Target, a bacterial toxin of the RelE/ParE family from a type II toxin-antitoxin system: MVGPGYEVEFRPEAQRDLAAQDKRVAQLVIDRIRWLAEHFDEIRPEPLRGRAWRGVFKLRAGAYRVLYTVSRERRIVSVHRVGHRKDIYRAG

Starting binder, a nanobody (VHH): QVQLVETGGGLVQPGGSLRLSCTASGFTFSGSLMTWYRQAPGKQRELVAVITSRGEPINYTDSVRGRFTISRDNTKNMVYLQMNSLKPEDTAVYYCNVLFRSSWGQGTQVTVSS

Predicted structure:
Amino acid sequence: MVGPGYEVEFRPEAQRDLAAQDKRVAQLVIDRIRWLAEHFDEIRPEPLRGRAWRGVFKLRAGAYRVLYTVSRERRIVSVHRVGHRKDIYRAG
Amino acid sequence: QVQLVETGGGLVQPGGSLRLSCTASGFTFSGSLMTWYRQAPGKQRELVAVITSRGEPINYTDSVRGRFTISRDNTKNMVYLQMNSLKPEDTAVYYCNVLFRSSWGQGTQVTVSS
Repeated sequence: MVGPGYEVEFRPEAQRDLAAQDKRVAQLVIDRIRWLAEHFDEIRPEPLRGRAWRGVFKLRAGAYRVLYTVSRERRIVSVHRVGHRKDIYRAG
Repeated sequence: QVQLVETGGGLVQPGGSLRLSCTASGFTFSGSLMTWYRQAPGKQRELVAVITSRGEPINYTDSVRGRFTISRDNTKNMVYLQMNSLKPEDTAVYYCNVLFRSSWGQGTQVTVSS
């Protein structure tokens, strides 16, 4: 058991995104998010560029991306979107 | 406070079926991804299945694919796990939870034995 890991919440859009993936992609994404939450204190989050994306980070899962924000005070990772790298930045 | 109570476990012969139930309270159930996990003796807890807030199931572990079905009833704040074609290797304590939440209930024991 990892000690003080981060909690994870999913915004409605992220849940819909995840449900739209086939099972193999969904499993890959879930595994990567679990890893992120368990190890967040040990990693360097990868921020997105641009004013519209301020405070938003990406997590890579193969050809897919997870867009998230984090509250270090509350120790919560909030998942906003999940999608293929070529499509995910168009969601608005 | 979040409370999750698992029921429906028991002793069953190989090939049998069981339906587990999970009653949830203390949070917005209809907005949460819900899960079943299991922990066999001497092993780490493993994710079995995930269901979205809209009731779209995702079977995570290959060893239960085609045999177990996760479902939910948002009007009753319930999550279910229908387990068919049970095998001795399914013997474990089964837990429901919100996906990635780190606190656990007591679980319900499933024992598959001839």

Numbering runs straight along each chain as shown, so it won't match the usual antibody schemes.

The starting nanobody sits on a mostly helical face of the toxin. The target offers a greasy patch there (V8, F10, I30 and I33), with the small A19 nearby and a polar, charged rim that includes Q15, K23, Q27, D31 and R34. On the binder side, L33 in CDR1 rests against F10 and Q15. In CDR2, S53 hydrogen-bonds to Q15 through both its backbone and its side chain, and E56 sits by A19. In CDR3, L99 touches F10 while F100 covers V8, F10, I30, I33 and R34. From the framework, Y60 reaches Q27 and D31, and R65 lies against K23 despite their like charges.

The structures here are modelled, and every effect on binding is a computational call too, based on how a structure prediction model scored the interface; nothing was measured.

## Design 1: S32K/L33M/L99F

After S32K/L33M/L99F, the binder is predicted to hold on to the target more tightly than the starting design does. Two mutations are in CDR1 and one is in CDR3. S32 has no steady partner, and K32 only grazes the target's E9. M33 keeps L33's contacts with F10 and Q15 and adds L18. F99 keeps F10 and adds I30 and R34. The extra apolar contact may help, but the three mutations can't be separated here. All three carry forward as the current lead.

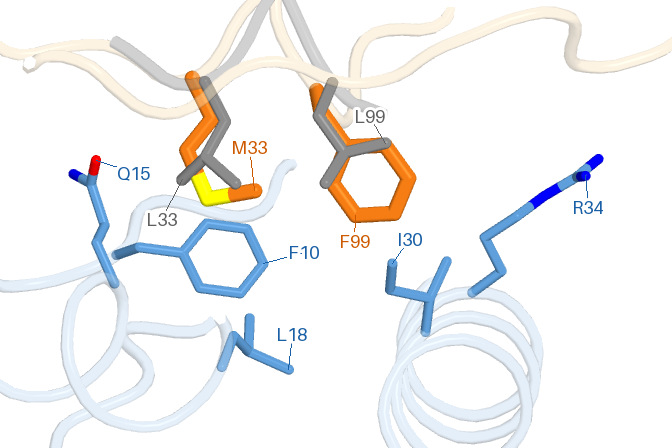
L33M and L99F near target residues F10, Q15, L18, I30 and R34, with old side chains in gray, new ones in orange and the target's residues in blue. These views use one predicted model apiece and draw its polar contacts as dashes; the text goes by what most predictions agree on, which may be fewer bonds.

## Design 2: E56D

E56D, applied to this binder, is expected to yield a binder equivalent to the current lead. Position 56 is in CDR2, where E56 makes only light contact with the target's A19. D56 does the same with a shorter side chain and the same negative charge, which probably explains why so little changes. Two like-charge pairings, R54 with R16 and R65 with K23, are no longer close, with no visible benefit. The lead keeps E56.

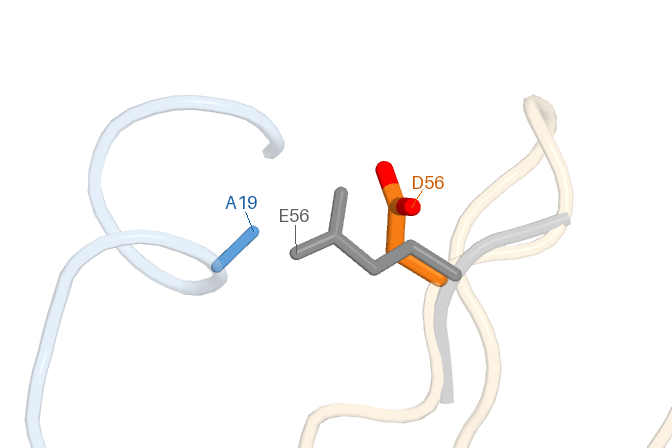
E56D beside target residue A19.

## Design 3: T52V/R54Y/E56D

For this binder, T52V/R54Y/E56D is predicted to hinder binding. All three positions are in CDR2. V52 rests more firmly on Q15 than T52 does, and Y54 lies against R16, where R54 had been a like-charge neighbor. D56 loses its light touch on A19, and M33 loses L18. E56D alone looks neutral, so the cost more likely involves T52V, R54Y or the combination. The contacts don't say which. The lead is unchanged.

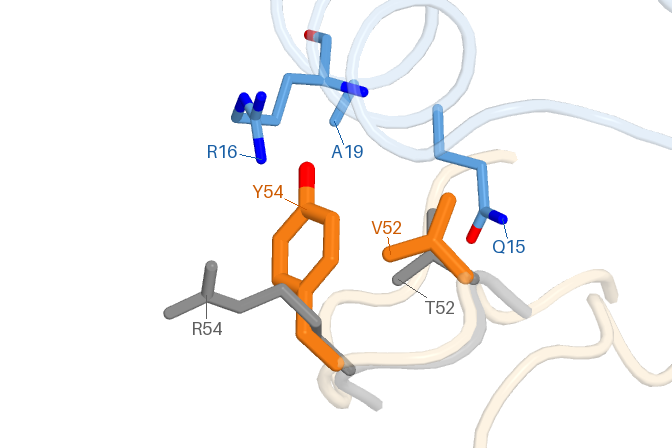
T52V and R54Y near target residues Q15, R16 and A19.

## Design 4: M33L/I58L

After M33L/I58L, the binder is predicted to hold on to the target more loosely than the current lead does. In CDR1, L33 keeps F10 and Q15 but gives up L18. In CDR2, I58 lies on L18 and A19, and L58 keeps both while adding I30. R65 also moves out of K23's immediate range. Both replacements are still greasy, and one contact is lost as another is gained, so the contacts don't really explain the result. Neither mutation is kept.

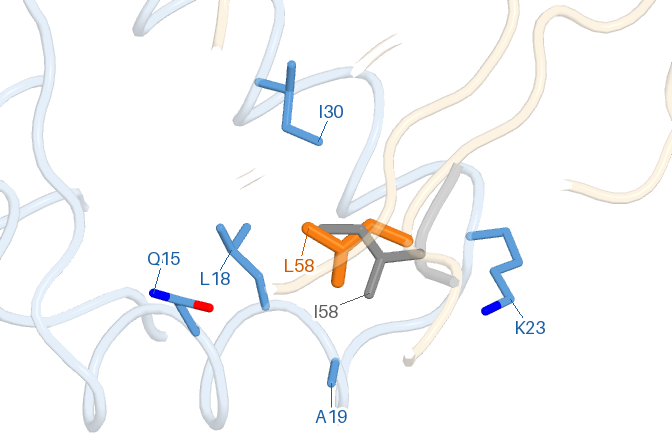
I58L near target residues Q15, L18, A19, K23 and I30.

## Design 5: T52H/I58S

T52H/I58S, applied to this binder, is predicted to yield a much looser binder of the target. Both positions are in CDR2: T52 lightly touches Q15, while I58 covers L18 and A19. With the mutations in place, the model can't settle on a trustworthy arrangement, so there are no new contacts to read. A plausible reason is that serine is too small and polar to replace isoleucine on a greasy surface, though T52H may contribute. The lead stays put.

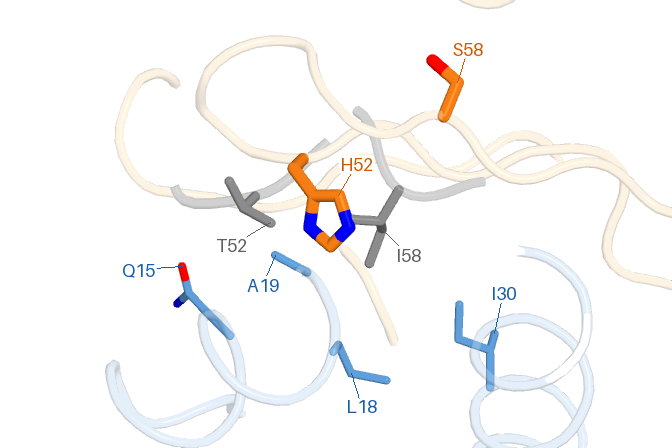
T52H and I58S near target residues Q15, L18, A19 and I30.

## Design 6: E56W

For this binder, E56W is predicted to hinder binding. The CDR2 glutamate that grazed A19 becomes a large aromatic that lies against R16 instead. Elsewhere, N59 gains contact with Q27, and F99 gains I33. On paper that is more contact, yet the prediction is worse, so the contact list doesn't explain it. The bulk of tryptophan may strain the loop, but that is a guess. E56 remains in the lead.

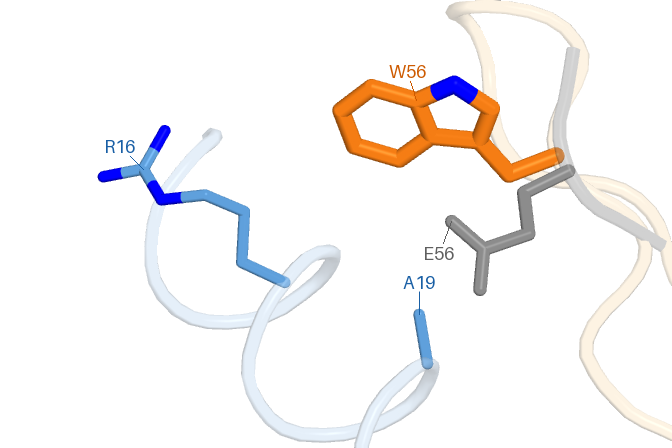
E56W near target residues R16 and A19.

## Design 7: T52I/S53D/I58D

After T52I/S53D/I58D, the binder is predicted to hold on to the target far more loosely than the current lead does. These are all CDR2 positions. In the lead, T52 brushes Q15, S53 hydrogen-bonds to Q15 through backbone and side chain, and I58 covers L18 and A19. The model has no reliable placement for the variant. Putting a charged aspartate where I58 meets greasy residues is a likely problem, but the three changes come together. None is kept.

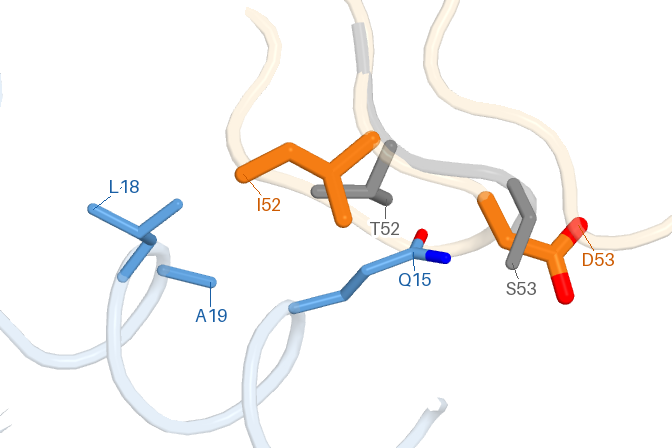
T52I and S53D laid onto the earlier design's pose, near target residues Q15, L18 and A19.

## Design 8: M33I

M33I, applied to this binder, is predicted to yield a looser binder of the target. This is a single change in CDR1. I33 still rests on F10 and Q15 but no longer reaches L18, while N59 picks up Q27. Isoleucine is as greasy as the site seems to ask for, so polarity isn't the issue. Its branched shape may fit less well, but the contacts don't settle it. M33 stays.

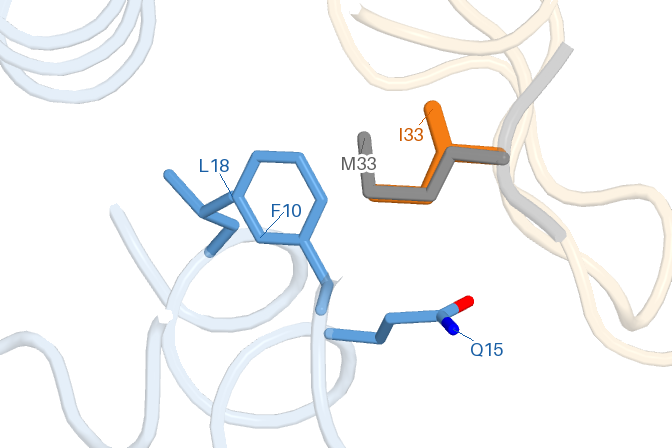
M33I near target residues F10, Q15 and L18.

## Design 9: T52N/I58T

For this binder, T52N/I58T is predicted to hinder binding severely. Both are in CDR2 again, with T52 beside Q15 and I58 over L18 and A19. The modelled complex is too uncertain to give contacts for N52 or T58. Threonine is smaller and more polar than isoleucine, so weaker cover over L18 and A19 is a reasonable inference, but N52 could share the blame. The lead is unchanged.

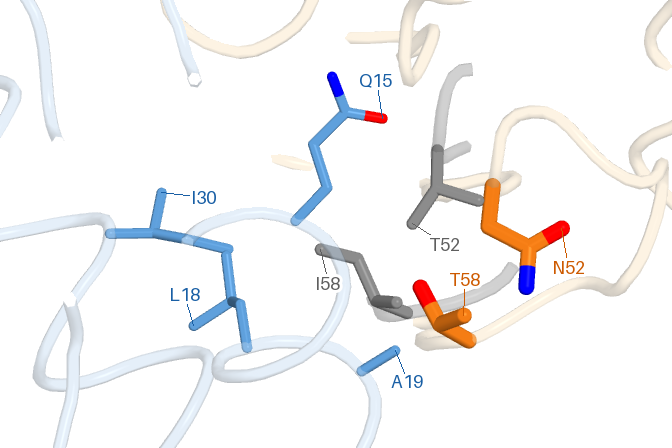
T52N and I58T near target residues Q15, L18, A19 and I30.

## Design 10: M33V

After M33V, the binder is predicted to hold on to the target about as tightly as the current lead does. V33, in CDR1, keeps F10 and Q15 and drops L18. I33 showed the same loss, so losing L18 can't by itself account for that weaker prediction. What valine does retain is an apolar surface against F10, which may be enough. With no gain predicted, the lead keeps M33.

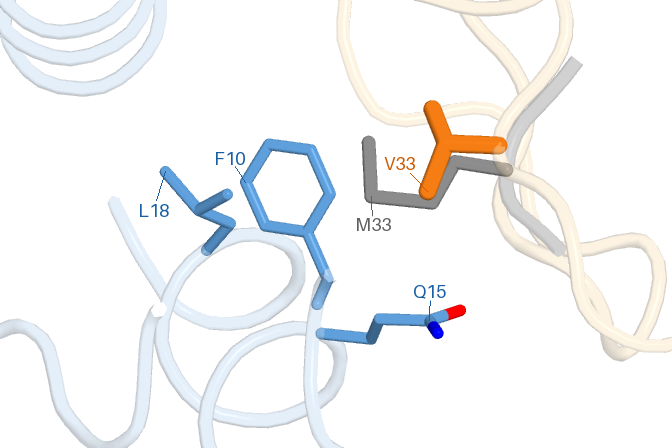
M33V near target residues F10, Q15 and L18.

## Design 11: T52Q

T52Q, applied to this binder, is predicted to yield a looser binder of the target. This tests position 52 in CDR2 alone. T52 makes light contact with the target's Q15, and the model finds no dependable position for the variant. Glutamine is longer and more flexible than threonine, so it may be hard to fit in this spot, though without a trusted pose that is only an inference. T52 stays.

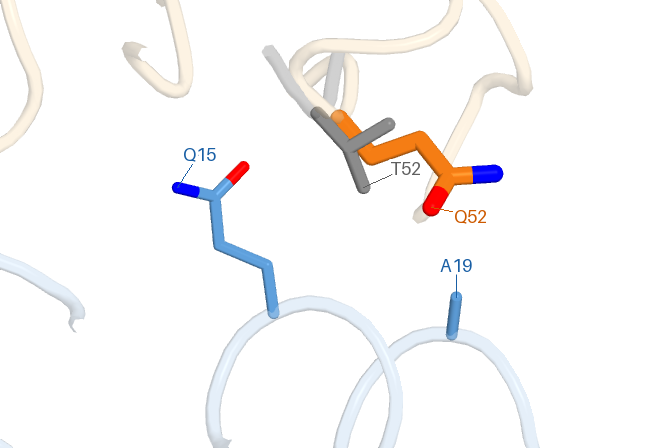
T52Q near target residues Q15 and A19.

## Design 12: K32S/M33L/E56I

For this binder, K32S/M33L/E56I is predicted to hinder binding. S32 loses K32's faint touch on E9, and L33 keeps F10 but loses Q15 and L18. In CDR2, I56 has no steady partner where E56 grazed A19, and R54 is no longer near the like-charged R16. The thinner contact around position 33 may matter, but three changes at once leave the cause open. None carries forward.

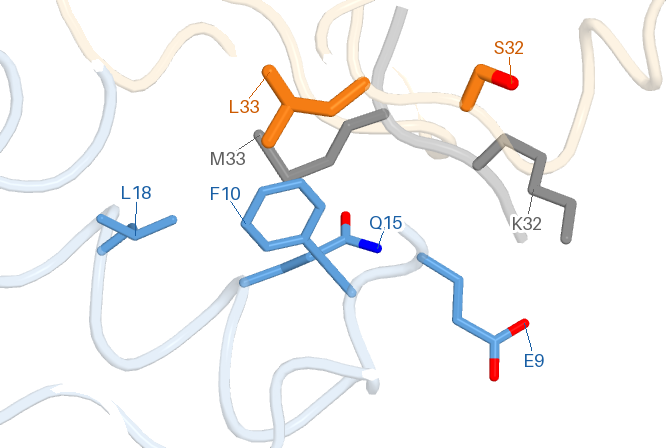
K32S and M33L near target residues E9, F10, Q15 and L18.

## Design 13: G31Y/M33G/T52R

After G31Y/M33G/T52R, the binder is predicted to hold on to the target far more loosely than the current lead does. G31, in CDR1, skims F10 and Q15; M33 covers F10, Q15 and L18; T52, in CDR2, skims Q15. The model offers no credible pose for the variant. Glycine has no side chain to cover F10, which probably hurts, but the bulky Y31 and R52 arrive with it. The lead keeps all three original residues.

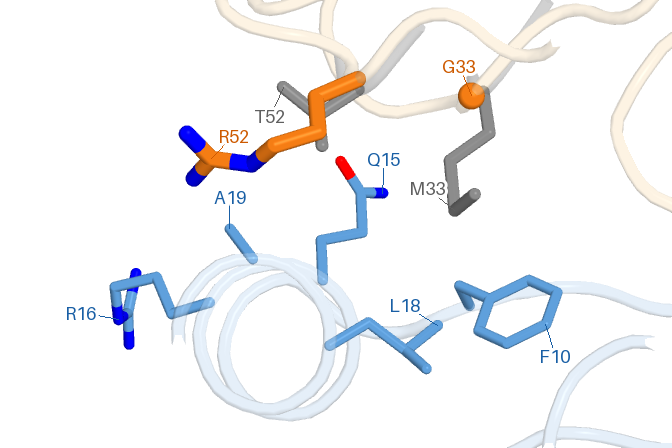
M33G and T52R near target residues F10, Q15, R16, L18 and A19.

## Design 14: S53Y

S53Y, applied to this binder, is predicted to yield a tighter binder of the target. In CDR2, S53 hydrogen-bonds to Q15 through backbone and side chain. Y53 keeps the backbone bond, lies across P12 and Q15, and hydrogen-bonds to R16. R54 now rests on R16 as well. Tyrosine suits this mixed edge, probably because its ring can cover surface while its hydroxyl serves polar neighbors. S53Y joins K32, M33 and F99 in the current lead.

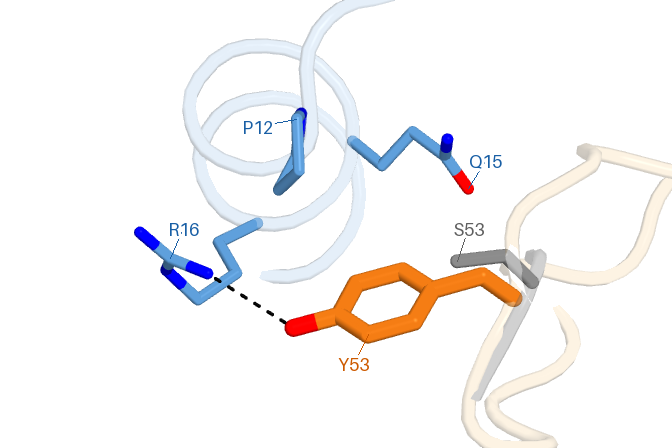
S53Y near target residues P12, Q15 and R16.

## Design 15: M33G/P57Y/F99W

For this binder, M33G/P57Y/F99W is predicted to hinder binding severely. M33 covers F10, Q15 and L18; P57, in CDR2, makes a backbone hydrogen bond to K23; F99, in CDR3, covers V8, F10, I30 and R34. No confident arrangement emerges with the mutations. Losing the side chain at 33 is a likely contributor, but a larger ring at 99 and a new residue at 57 may be too. The lead is unchanged.

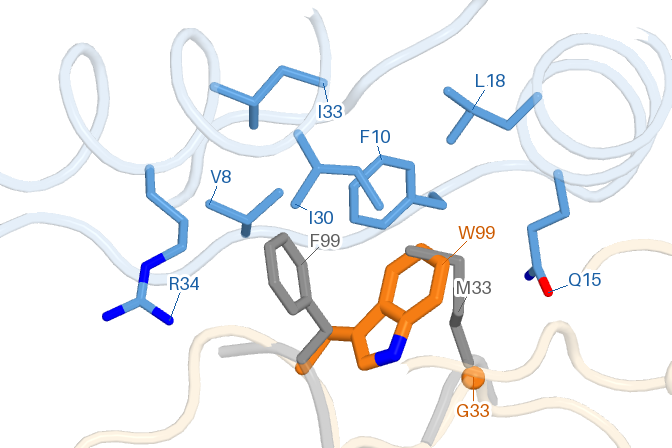
M33G and F99W laid onto the earlier design's pose, near target residues V8, F10, Q15, L18, I30, I33 and R34.

## Design 16: I58S

After I58S, the binder is predicted to hold on to the target far more loosely than the current lead does. Here the CDR2 change stands alone. I58 lies on L18, A19 and I30, all apolar, and the model can't place the serine variant reliably. Serine is small and polar, so it likely leaves that surface poorly covered. This isolates a large predicted penalty at position 58 without any help from position 52. I58 stays.

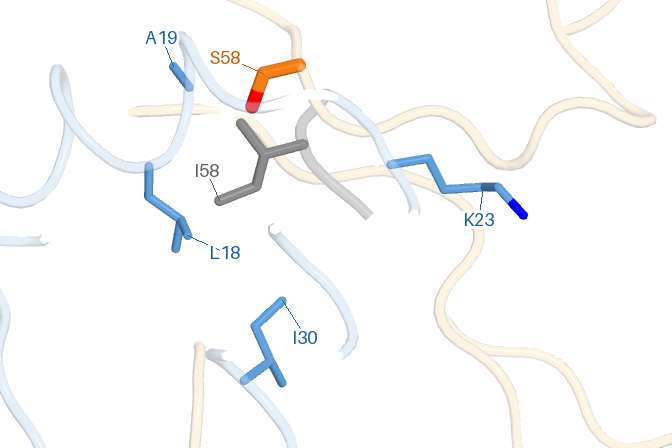
I58S near target residues L18, A19, K23 and I30.

## Design 17: Y53G/I58L

Y53G/I58L, applied to this binder, is predicted to yield a looser binder of the target. G53 keeps the backbone hydrogen bond to Q15 but loses the tyrosine's cover over P12 and Q15 and its bond to R16. L58 keeps L18 and A19 but not I30. R54 and E56 also lose R16 and A19, while N59 gains contact with K23, including a hydrogen bond to its backbone. Losing the tyrosine side chain probably costs something, though I58L is not separated from it. The lead keeps Y53 and I58.

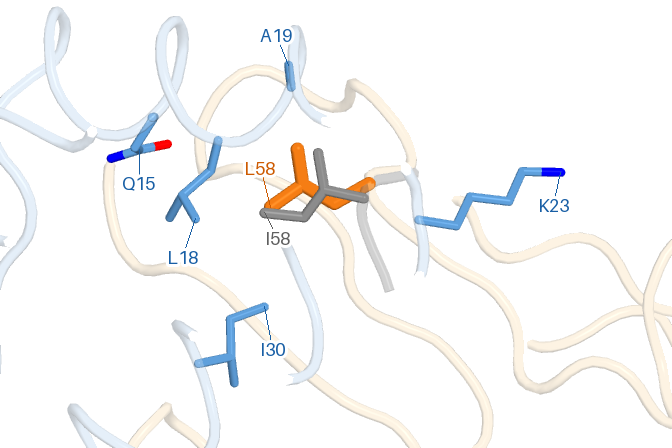
I58L near target residues Q15, L18, A19, K23 and I30.

## Design 18: S102R

For this binder, S102R is predicted to help binding. S102, in CDR3, has only a passing contact with the target's E7. R102 lies against G5 and E7 and makes a backbone hydrogen bond to E7. A positive side chain beside a negative one is a sensible match, and that may be why it helps. M33 loses L18 in this model, evidently without spoiling the result. S102R is added to the current lead.

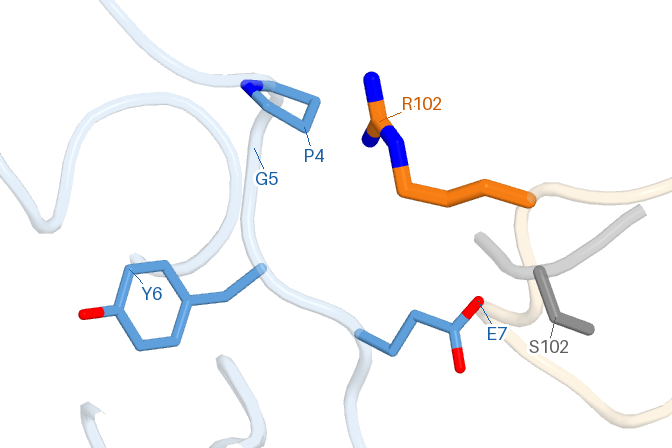
S102R near target residues P4, G5, Y6 and E7.

## Design 19: N59D/F99L

After N59D/F99L, the binder is predicted to hold on to the target more tightly than the current lead does. In CDR2, N59 hydrogen-bonds to Q27 and touches I30; D59 lies against K23 instead, where opposite charges may help. In CDR3, L99 keeps F10 but gives up I30, returning that position to its starting residue. M33 regains L18, and Y60 gains Q27 and I30, while R102 loses E7. The pair can't be split. Both mutations enter the lead.

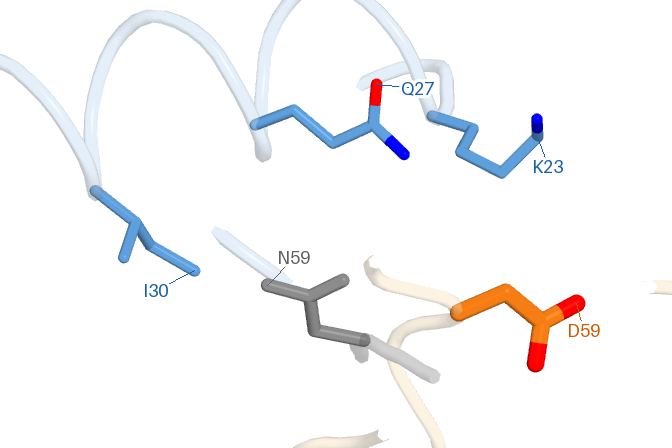
N59D near target residues K23, Q27 and I30.

## The final sequence

This last lead is the best design overall, and its binding is predicted to be far better than the starting design's. It carries S32K, L33M, S53Y, N59D and S102R: QVQLVETGGGLVQPGGSLRLSCTASGFTFSGKMMTWYRQAPGKQRELVAVITYRGEPIDYTDSVRGRFTISRDNTKNMVYLQMNSLKPEDTAVYYCNVLFRRSWGQGTQVTVSS

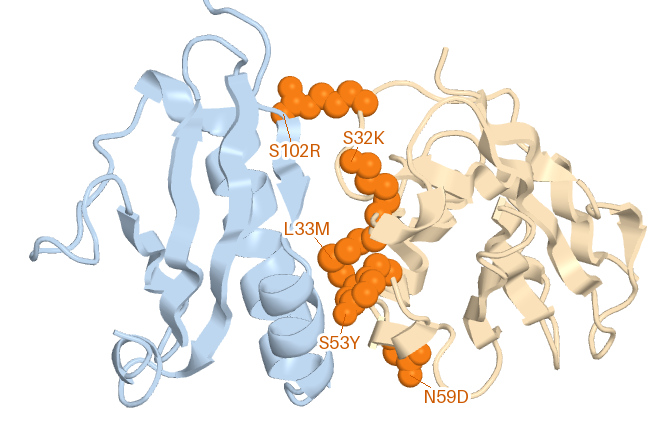
The whole final complex, with the target in pale blue, the binder in pale orange, and the side chains that differ from the start as orange spheres.

## What this target wants from a binder

The predictions favor a greasy center with polar and charged contacts around it. Position 58 is the clearest case: keep isoleucine over L18 and A19. Serine alone is predicted to be very costly, threonine and aspartate fare badly in combinations, and leucine appears only in weaker combinations.

Position 33 favors a medium-sized apolar side chain against F10. Methionine and valine look equivalent, isoleucine looks worse, and leucine and glycine appear only in weaker combinations. Position 99 tolerates leucine or phenylalanine, though neither was tested alone. F100 covers much of the greasy patch throughout and was never varied, so its importance is inferred.

At the edge, tyrosine at 53 is favored beside P12, Q15 and R16, and arginine at 102 near G5 and E7. An acid at 59 looks promising beside K23, but its benefit isn't separated from F99L. D62 also forms a salt bridge with K23 in the final model, and Y60 hydrogen-bonds to D31; both are sensible to leave alone.

Keep threonine at 52: glutamine alone is predicted to be worse, and every other replacement sits in a weaker combination. At 56, a short acid is fine and tryptophan is not favored. The roles of K32 and R54 remain unresolved.

Above all, avoid polar or charged replacements over L18 and A19, and don't count contacts as proof: E56W gains several and is still predicted to bind less well.